# Antibody Fv edits against an AsnC family transcriptional regulator

The target is an AsnC family transcriptional regulator from Paracoccaceae.

Target sequence (residues cited without a chain prefix): MHCVFVQFRCTPGKTYEVARAIYDREIVSELFSTSGDWDLIAKVYIPADEDVGHYLSENLFGVPDIVRTLTTMTFKAF

Starting Fv (heavy chain, HC, and light chain, LC, each numbered sequentially): VH: EVKLQESGPGLVAPSQSLSITCTVSGFSLSSKGINWVRQPPGKGLEWLGMIKPFGDAIYNSALKSRLSISKDNSKSQVFLKMNSLQTDDTARYYCARRNLGGDDSLTIYWGQGTSVTVSS VL: DIELTQSPASLAVSLGQRATISCRASKSDDDILLGSNFWYQQKPGQPPKLLIYLDSKRASGVPDRFWGSGSGTDFTLNIHPVEEEDAATYYCQHRELFIKTFGAGTKLEIK

Predicted structure:
């Protein structure tokens, strides 16, 4: 399993619509609203045999009103 | 091709436990959550709970004390266990998974369901 | 978990007319802005079929004569024009985080 964090910048005023759509995909472990340059952060577990970029594009990035994303790969949890 | 198939005991006596297996193919259980839904004959749908891709289970609060959902990713199986069965637990039991279209559309894959009768 | 009140329990509509089915969700202390509403169609002997998700978006392959309106705790399914194949039982569903609740169902008959 890969554990990745995905930050989302949303169309202004659309953050909660994006968050609802993300929840309906049922693939996120946790989802938070954030301050600063990003609007949302998600924790996602991805099967080790999947391409991370392809998996996120197929399952998550199709949600309307996502302006940009940043995916942070993790290596080890402490 | 995504498929889900439920298998269960058919007939169970009151006060006993129910065990149903949902066997999936065409996707990994580590990547998709599975929901359980039941429907008594001639009645409406009731959501029982779900298991997340990472293995956490979430339950209908009215049934939580009697339910357990678990999975074995390597066998592509999800398990529903319900204790202390009563006759009103008679229903068709379904497992289901979200499906994402390429155009951001959503639909749901359902198993065919398995009938369980609780009768003395 | 929230409760859903779905109305009416049954509805008879002439071909070509409009059918309107309503749902009201109770508000829980855990109610947050992330709730989402769904509509399902079920014909005898079949599993339910998703019609509407995210309050008003049509699922893949669903004709545009089905549409959802409303949001939050009060939402409706509309069918116009009603066709013979629409005879079925319809269920609303509300999702709050990962918790899902179905309404009691509405049986639609064609007159």
């Amino acid at each position: 399993m890969h554990c990745v964090f995905v930050q989302f910048r949303c169309t202004p005023g659309k953050t909660y619509e994006v968050a609802r759509a993300i929840y309906d995909r049922e693939i996120v472990s946790e989802l938070f609203s954030t301050s600063g340059d990003w609007d949302l952060i998600a924790k996602v577990y991805i099967p080790a045999d999947e391409d991370v970029g392809h998996y996120l594009s197929e399952n998550l990035f199709g949600v309307p009103d996502i302006v940009r994303t940043l995916t942070t790969m993790t290596f080890k949890a402490f | 091709e995504v498929k889900l198939q439920e298998s269960g005991p058919g007939l169970v006596a009151p006060s006993q436990s129910l065990s149903i297996t949902c066997t999936v193919s065409g996707f990994s259980l580590s990547s998709k959550g599975i929901n359980w839904v039941r429907q008594p004959p001639g009645k409406g749908l009731e959501w029982l709970g779900m298991i997340k891709p990472f293995g956490d289970a979430i339950y209908n609060s009215a049934l939580k004390s009697r339910l357990s959902i678990s999975k074995d990713n390597s066998k592509s199986q999800v398990f529903l266990k319900m204790n202390s069965l009563q006759t009103d637990d008679t229903a068709r039991y379904y497992c289901a998974r979200r499906n994402l279209g390429g155009d951001d559309s959503l639909t749901i894959y359902w198993g065919q369901g398995t009938s369980v009768t609780v009768s003395s | 978990d929230i409760e859903l009140t779905q109305s009416p329990a049954s509805l008879a509509v002439s071909l070509g007319q409009r059918a309107t089915i309503s749902c009201r969700a109770s508000k829980s202390d855990d109610d947050i802005l992330l709730g989402s509403n769904f509509w399902y169609q079920q014909k005898p002997g079949q599993p339910p079929k998703l019609l509407i998700y995210l309050d008003s978006k049509r699922a893949s392959g669903v004709p545009d004569r089905f549409w959802g309106s409303g949001s939050g705790t009060d939402f409706t399914l509309n069918i116009h024009p009603v066709e013979e194949e629409d005879a079925a039982t319809y269920y609303c569903q509300h999702r709050e985080l990962f918790i899902k609740t179905f309404g009691a169902g509405t049986k639609l008959e064609i007159k």

All structures and binding changes described here are computational predictions, not experimental observations.

## Heavy-chain loops and the target's acidic residues

Round 1. If HC Leu100→Tyr is made, binding is predicted to be better than for the starting design. In CDR-H3, the leucine rests against target Arg25 and Asn59. Tyrosine lies against Asp24 and Arg25 and hydrogen-bonds to Asp24, so a ring with a polar tip appears to suit this charged stretch of helix. HC Arg98 also gains a salt bridge to Asp24, while HC Ser31 loses its packing with Pro47 and Tyr55. This design becomes the current lead.

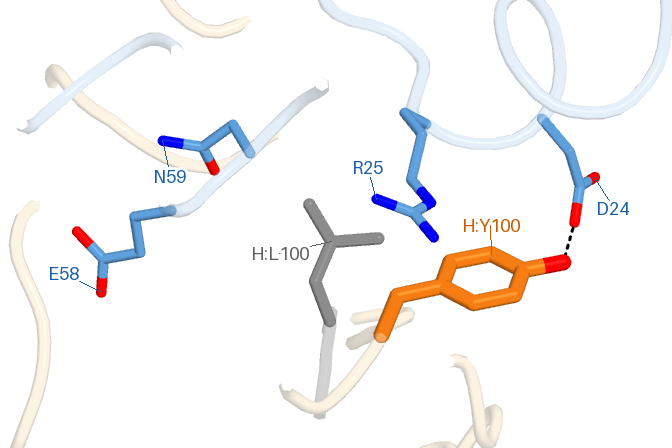
HC Leu100→Tyr near target Asp24, Arg25 and Asn59, with the old side chain gray, the new one orange and target residues blue. Only one of the repeated predictions is pictured each time, with dashes for its possible hydrogen bonds; only those that persist from model to model count as bonds in the text.

Round 2. What HC Lys52→Arg does, in the prediction, is boost binding. The CDR-H2 lysine only grazes target Glu26, Val28 and Ser29, whereas arginine hydrogen-bonds to the backbone of Glu26 and Val28. Its broad guanidinium group probably spans carbonyls that lysine cannot bridge. Elsewhere, HC Ser30 gains a hydrogen bond to Glu50 and HC Asn35 loses its bond to Glu26. The edit is carried forward.

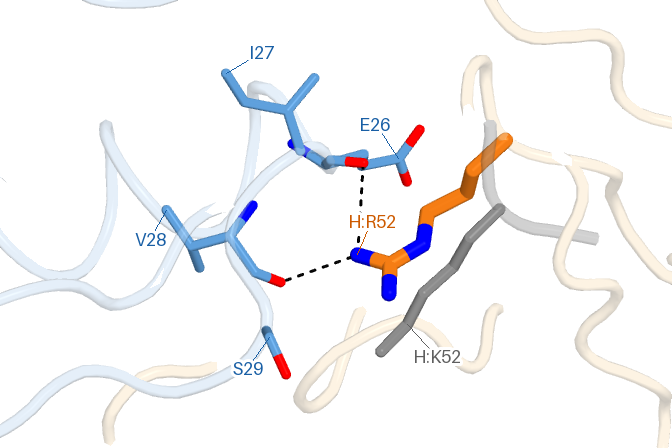
HC Lys52→Arg beside target Glu26, Ile27, Val28 and Ser29.

Round 3. The computed binding outcome for HC Ser31→Arg + HC Phe54→Met + HC Arg98→Lys + LC Leu34→Ala, relative to the current lead, is a gain. In CDR-H1, a marginally engaged serine gives way to an arginine that forms a salt bridge with target Glu50 and a backbone hydrogen bond to Asn59. HC Met54 keeps the contacts with Met1 and Tyr45 but not Pro47, and HC Lys98 preserves the salt bridges to Asp24 and Glu26. LC Ala34 retains Tyr23 while giving up Ala19 and Arg20. The new charge pair is a plausible contributor, but no edit can be credited alone. All four are kept.

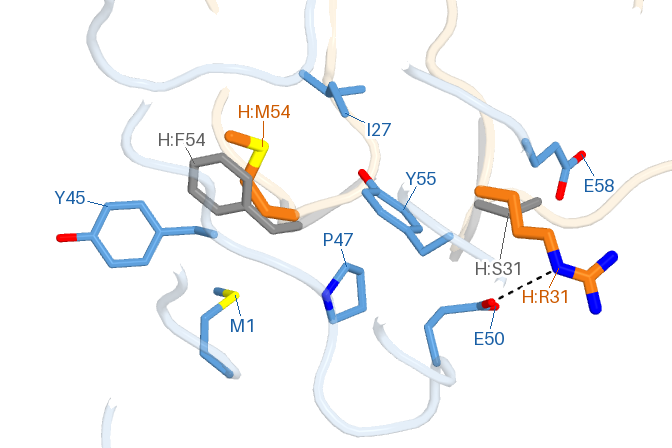
HC Phe54→Met + HC Ser31→Arg with target Met1, Tyr45, Pro47 and Glu50.

## CDR-L1 at target Tyr16

Round 4. If LC Leu33→Val is made, binding is expected to be comparable to that of the current lead. Both side chains sit against target Tyr16, suggesting that leucine's extra length adds little. The edit is not kept.

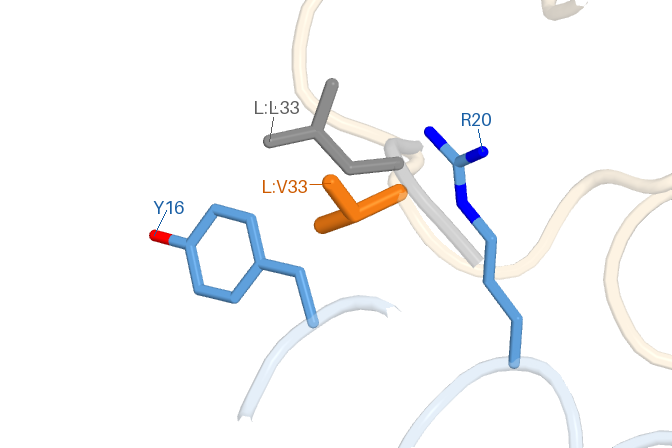
LC Leu33→Val near target Tyr16 and Arg20.

Round 5. LC Leu33→Tyr essentially leaves predicted binding as it was. The ring meets target Tyr16 just as leucine does, and its hydroxyl finds no steady partner. The site seems tolerant of size, and the current lead keeps its leucine.

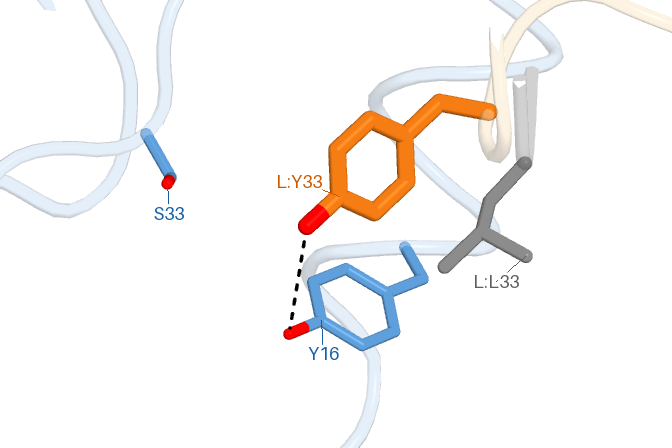
LC Leu33→Tyr with target Tyr16 and target Ser33.

## Around target Asp24 and Arg25

Round 6. The modelled binding outcome for HC Tyr100→Ser, against the current lead, is a loss. Serine makes a backbone hydrogen bond to target Arg25 but lacks the ring's packing and its bond to Asp24. The salt bridges from HC Lys98 to Asp24 and from HC Asp104 to Arg25 also disappear. A hydroxyl on a short side chain is apparently insufficient, and the ring may help to position its neighbours. Tyrosine stays.

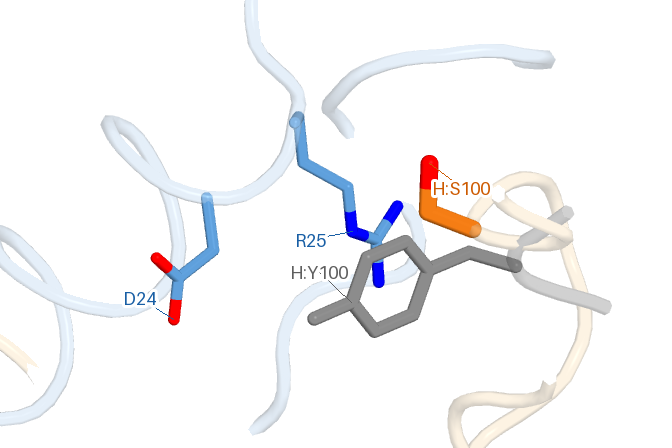
HC Tyr100→Ser beside target Asp24 and Arg25.

Round 7. If HC Tyr100→Val + LC Ser36→Lys + LC Leu54→Val + LC Phe98→Pro are made, binding is predicted to be far poorer. HC Val100 touches target Arg25 but not Asp24, and LC Val54 meets Arg20 in place of Ala21 and Asp24. LC Lys36 finds no lasting partner. In CDR-L3, LC Pro98 only skims Tyr23, where phenylalanine covers Tyr23, Glu26 and Val28. The Fv also shifts on the target. Loss of aromatic packing is a likely factor, although the edits are not separated. The current lead stands.

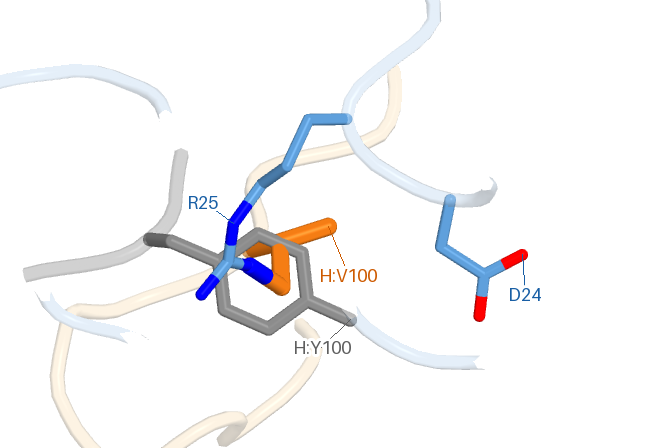
HC Tyr100→Val beside target Asp24 and Arg25.

Round 8. What LC Arg95→Tyr does is leave computed binding about where it was. The CDR-L3 arginine forms a salt bridge with target Asp24 and hydrogen-bonds to the Arg20 backbone. Tyrosine gives these up but keeps the packing with Tyr23 and Asp24, extends it to Glu26 and bonds to the Tyr23 backbone. The new contacts may offset the lost charge pair. Arginine is retained.

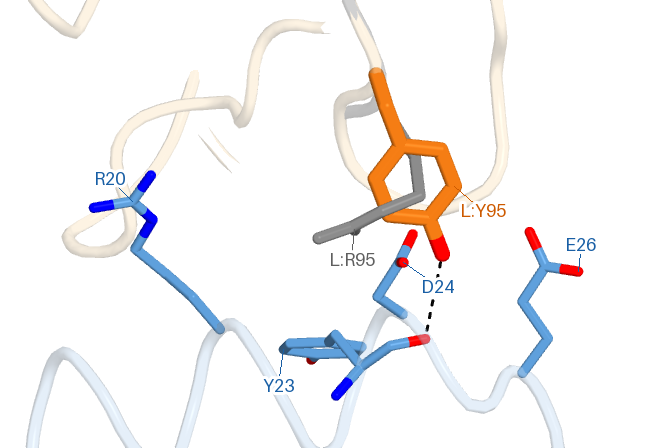
LC Arg95→Tyr among target Arg20, Tyr23, Asp24 and Glu26.

## CDR-H1 near target Glu50, with other loops

Round 9. The predicted binding outcome for HC Arg31→Ile + HC Tyr100→Asp + HC Asp104→Val + LC Leu33→Asp, compared with the current lead, is a large loss. HC Ile31 lies against target Pro47 and Tyr55, with no salt bridge to Glu50. HC Asp100 and HC Val104 make no stable contact, removing links to Asp24, Arg25 and Pro64, and LC Asp33 scarcely reaches Tyr16. Removing charge pairs while placing a carboxylate near Asp24 is probably unfavourable, though each edit's share is unknown. None is kept.

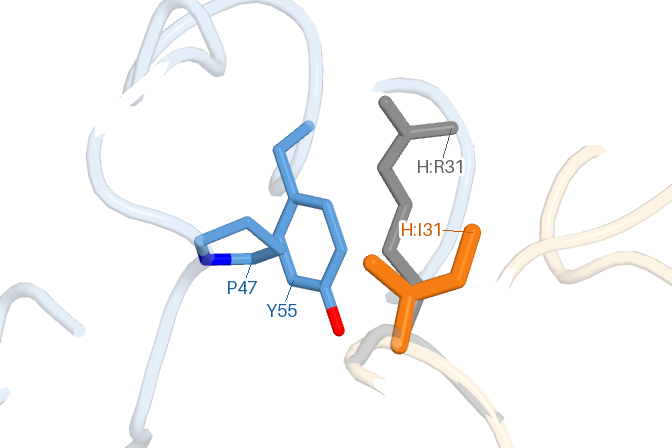
HC Arg31→Ile near target Pro47 and Tyr55, with the old binder superimposed on the new pose.

Round 10. If HC Ser28→Arg is made, binding is expected to be comparable. Serine hardly reaches target Glu50, whereas arginine forms a salt bridge with it. HC Ser30 and HC Arg31 already engage that carboxylate, which may be why another partner brings no clear benefit. The current lead is unchanged.

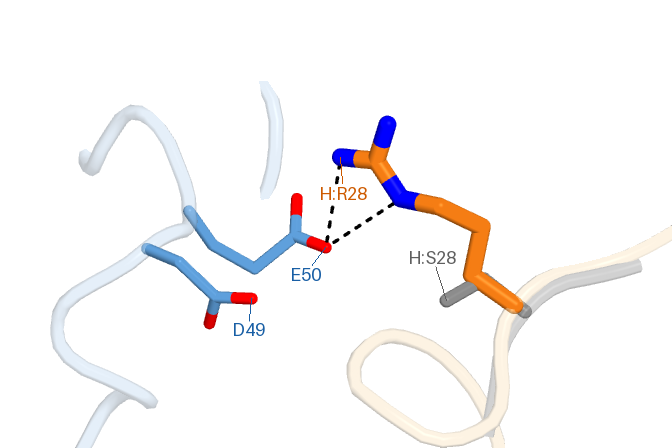
HC Ser28→Arg near target Asp49 and Glu50.

Round 11. What HC Ser30→Pro + HC Arg31→His + LC Leu33→Arg + LC Phe98→Leu do together is reduce modelled binding. HC Pro30 lacks the serine's hydrogen bond to target Glu50, and HC His31 replaces the salt bridge with hydrogen bonds to Glu50 and Glu58. LC Arg33 and LC Leu98 only brush Tyr16 and Tyr23, respectively. Asp24 also loses its salt bridge with HC Lys98 and its hydrogen bond with HC Tyr100. The changes are too widespread to assign to one edit, and the set is dropped.

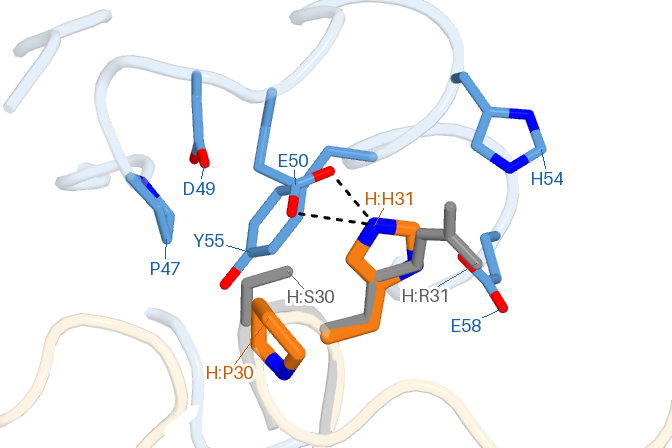
HC Arg31→His + HC Ser30→Pro with target Pro47, Glu50, Tyr55 and Glu58.

Round 12. For HC Ser30→Ile + HC Tyr100→Gly + LC Leu33→Met + LC Phe98→Gly, the computed binding outcome against the current lead is a large loss. HC Ile30 cannot reproduce the serine's bond to target Glu50, and LC Met33 does not hold Tyr16. The glycines remove the rings that cover Tyr23 through Glu26 and may also loosen the CDR3 loops, although their effect is not isolated. These edits are not adopted.

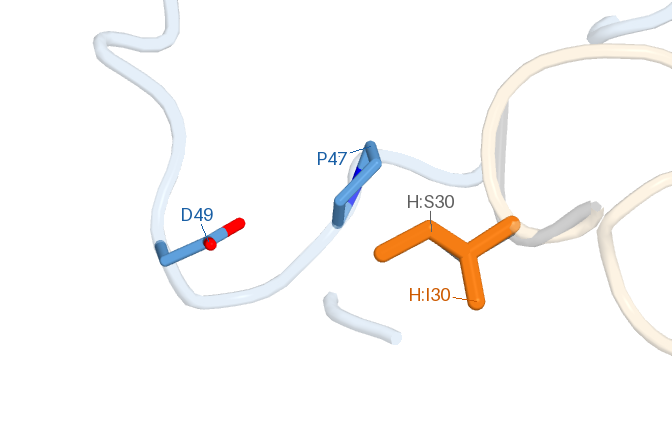
HC Ser30→Ile near target Pro47 and Asp49, with the old binder superimposed on the new pose.

## Packing by CDR-H2 and the light chain

Round 13. If HC Met54→Val is made, predicted binding is comparable. Methionine contacts target Met1 and Tyr45, while valine contacts Tyr45, Ile46 and Pro47, and HC Ser30 no longer rests on Pro47. This nonpolar patch seems to accept either shape. Methionine remains.

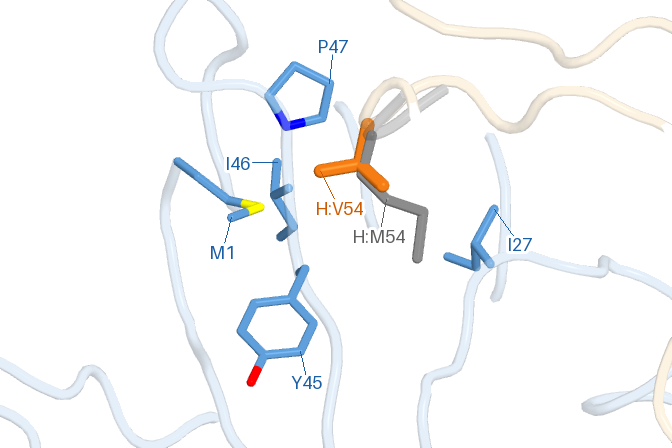
HC Met54→Val with target Met1, Tyr45, Ile46 and Pro47.

Round 14. LC Leu97→Ile basically leaves modelled binding as it was. Both isomers lie against target Tyr23 from CDR-L3. LC Phe98 loses its packing with Glu26 and Val28, and HC Tyr100 its packing with Asp24, so those particular contacts may be dispensable. The current lead is retained.

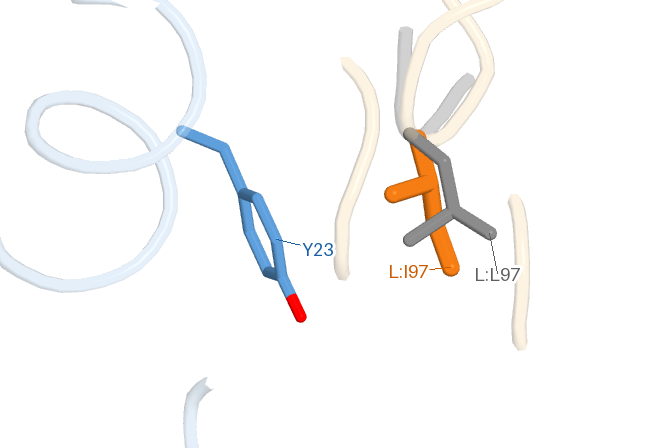
LC Leu97→Ile beside target Tyr23.

Round 15. The predicted binding outcome for LC Phe38→Leu + LC Leu54→Phe + LC Arg95→Ala + LC Phe98→Val, relative to the current lead, is a large loss. LC Leu38 and LC Ala95 have no lasting target contact, LC Phe54 meets Arg20 instead of Ala21 and Asp24, and LC Val98 keeps only Tyr23. Farther away, HC Lys32 loses its salt bridge to Glu58. The combined withdrawal from Asp24 is a plausible cause, and the edits are discarded.

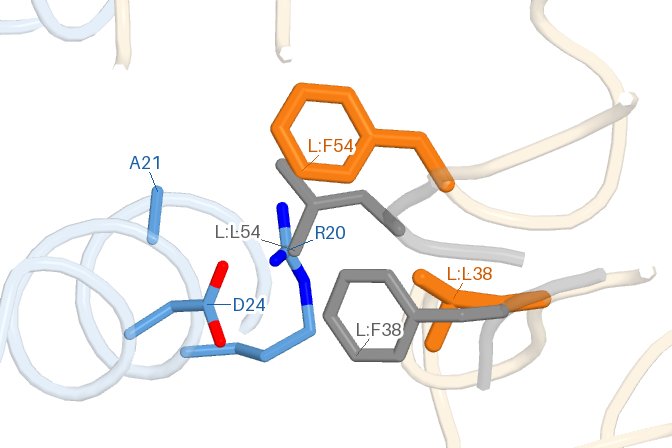
LC Leu54→Phe + LC Phe38→Leu with target Arg20, Ala21 and Asp24.

## The interface as a whole

The best design is the one from round 3, which is predicted to bind far better than the start and has a confidently modelled interface. It carries HC Ser31→Arg + HC Lys52→Arg + HC Phe54→Met + HC Arg98→Lys + HC Leu100→Tyr + LC Leu34→Ala.

Final Fv: VH: EVKLQESGPGLVAPSQSLSITCTVSGFSLSRKGINWVRQPPGKGLEWLGMIRPMGDAIYNSALKSRLSISKDNSKSQVFLKMNSLQTDDTARYYCARKNYGGDDSLTIYWGQGTSVTVSS VL: DIELTQSPASLAVSLGQRATISCRASKSDDDILAGSNFWYQQKPGQPPKLLIYLDSKRASGVPDRFWGSGSGTDFTLNIHPVEEEDAATYYCQHRELFIKTFGAGTKLEIK

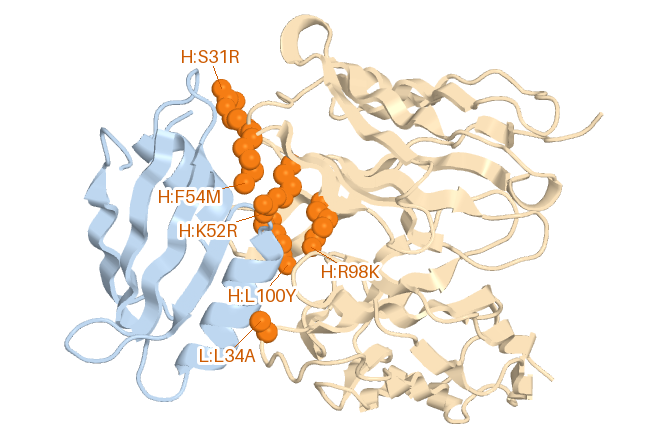
The final complex, with the target pale blue, the binder pale orange and side chains that differ from the start as orange spheres.

The predictions favor a binder that surrounds target Tyr23 through Glu26 with aromatic rings and complementary charges. The clearest evidence, from single edits, supports tyrosine at HC 100 to reach Asp24 and Arg25, and arginine at HC 52 to bond to the Glu26 and Val28 backbone. The modelled interface also uses basic residues at HC 98 for Asp24 and Glu26, LC 100 for Glu26, HC 31 for Glu50 and HC 32 for Glu58. An acid at HC 104 pairs with Arg25, and the hydroxyl of HC Ser30 bonds to Glu50.

Phenylalanine at LC 98 appears worth keeping, since every design without it fares worse, though always alongside other edits. There is more latitude at LC 33 (leucine, valine or tyrosine), HC 54 (methionine or valine), LC 97 (leucine or isoleucine) and LC 95 (arginine or tyrosine). An extra arginine near Glu50 offers no clear gain. The predictions disfavor a small side chain at HC 100, and combinations that remove established charge pairs or strip the packing around Tyr23 and Asp24.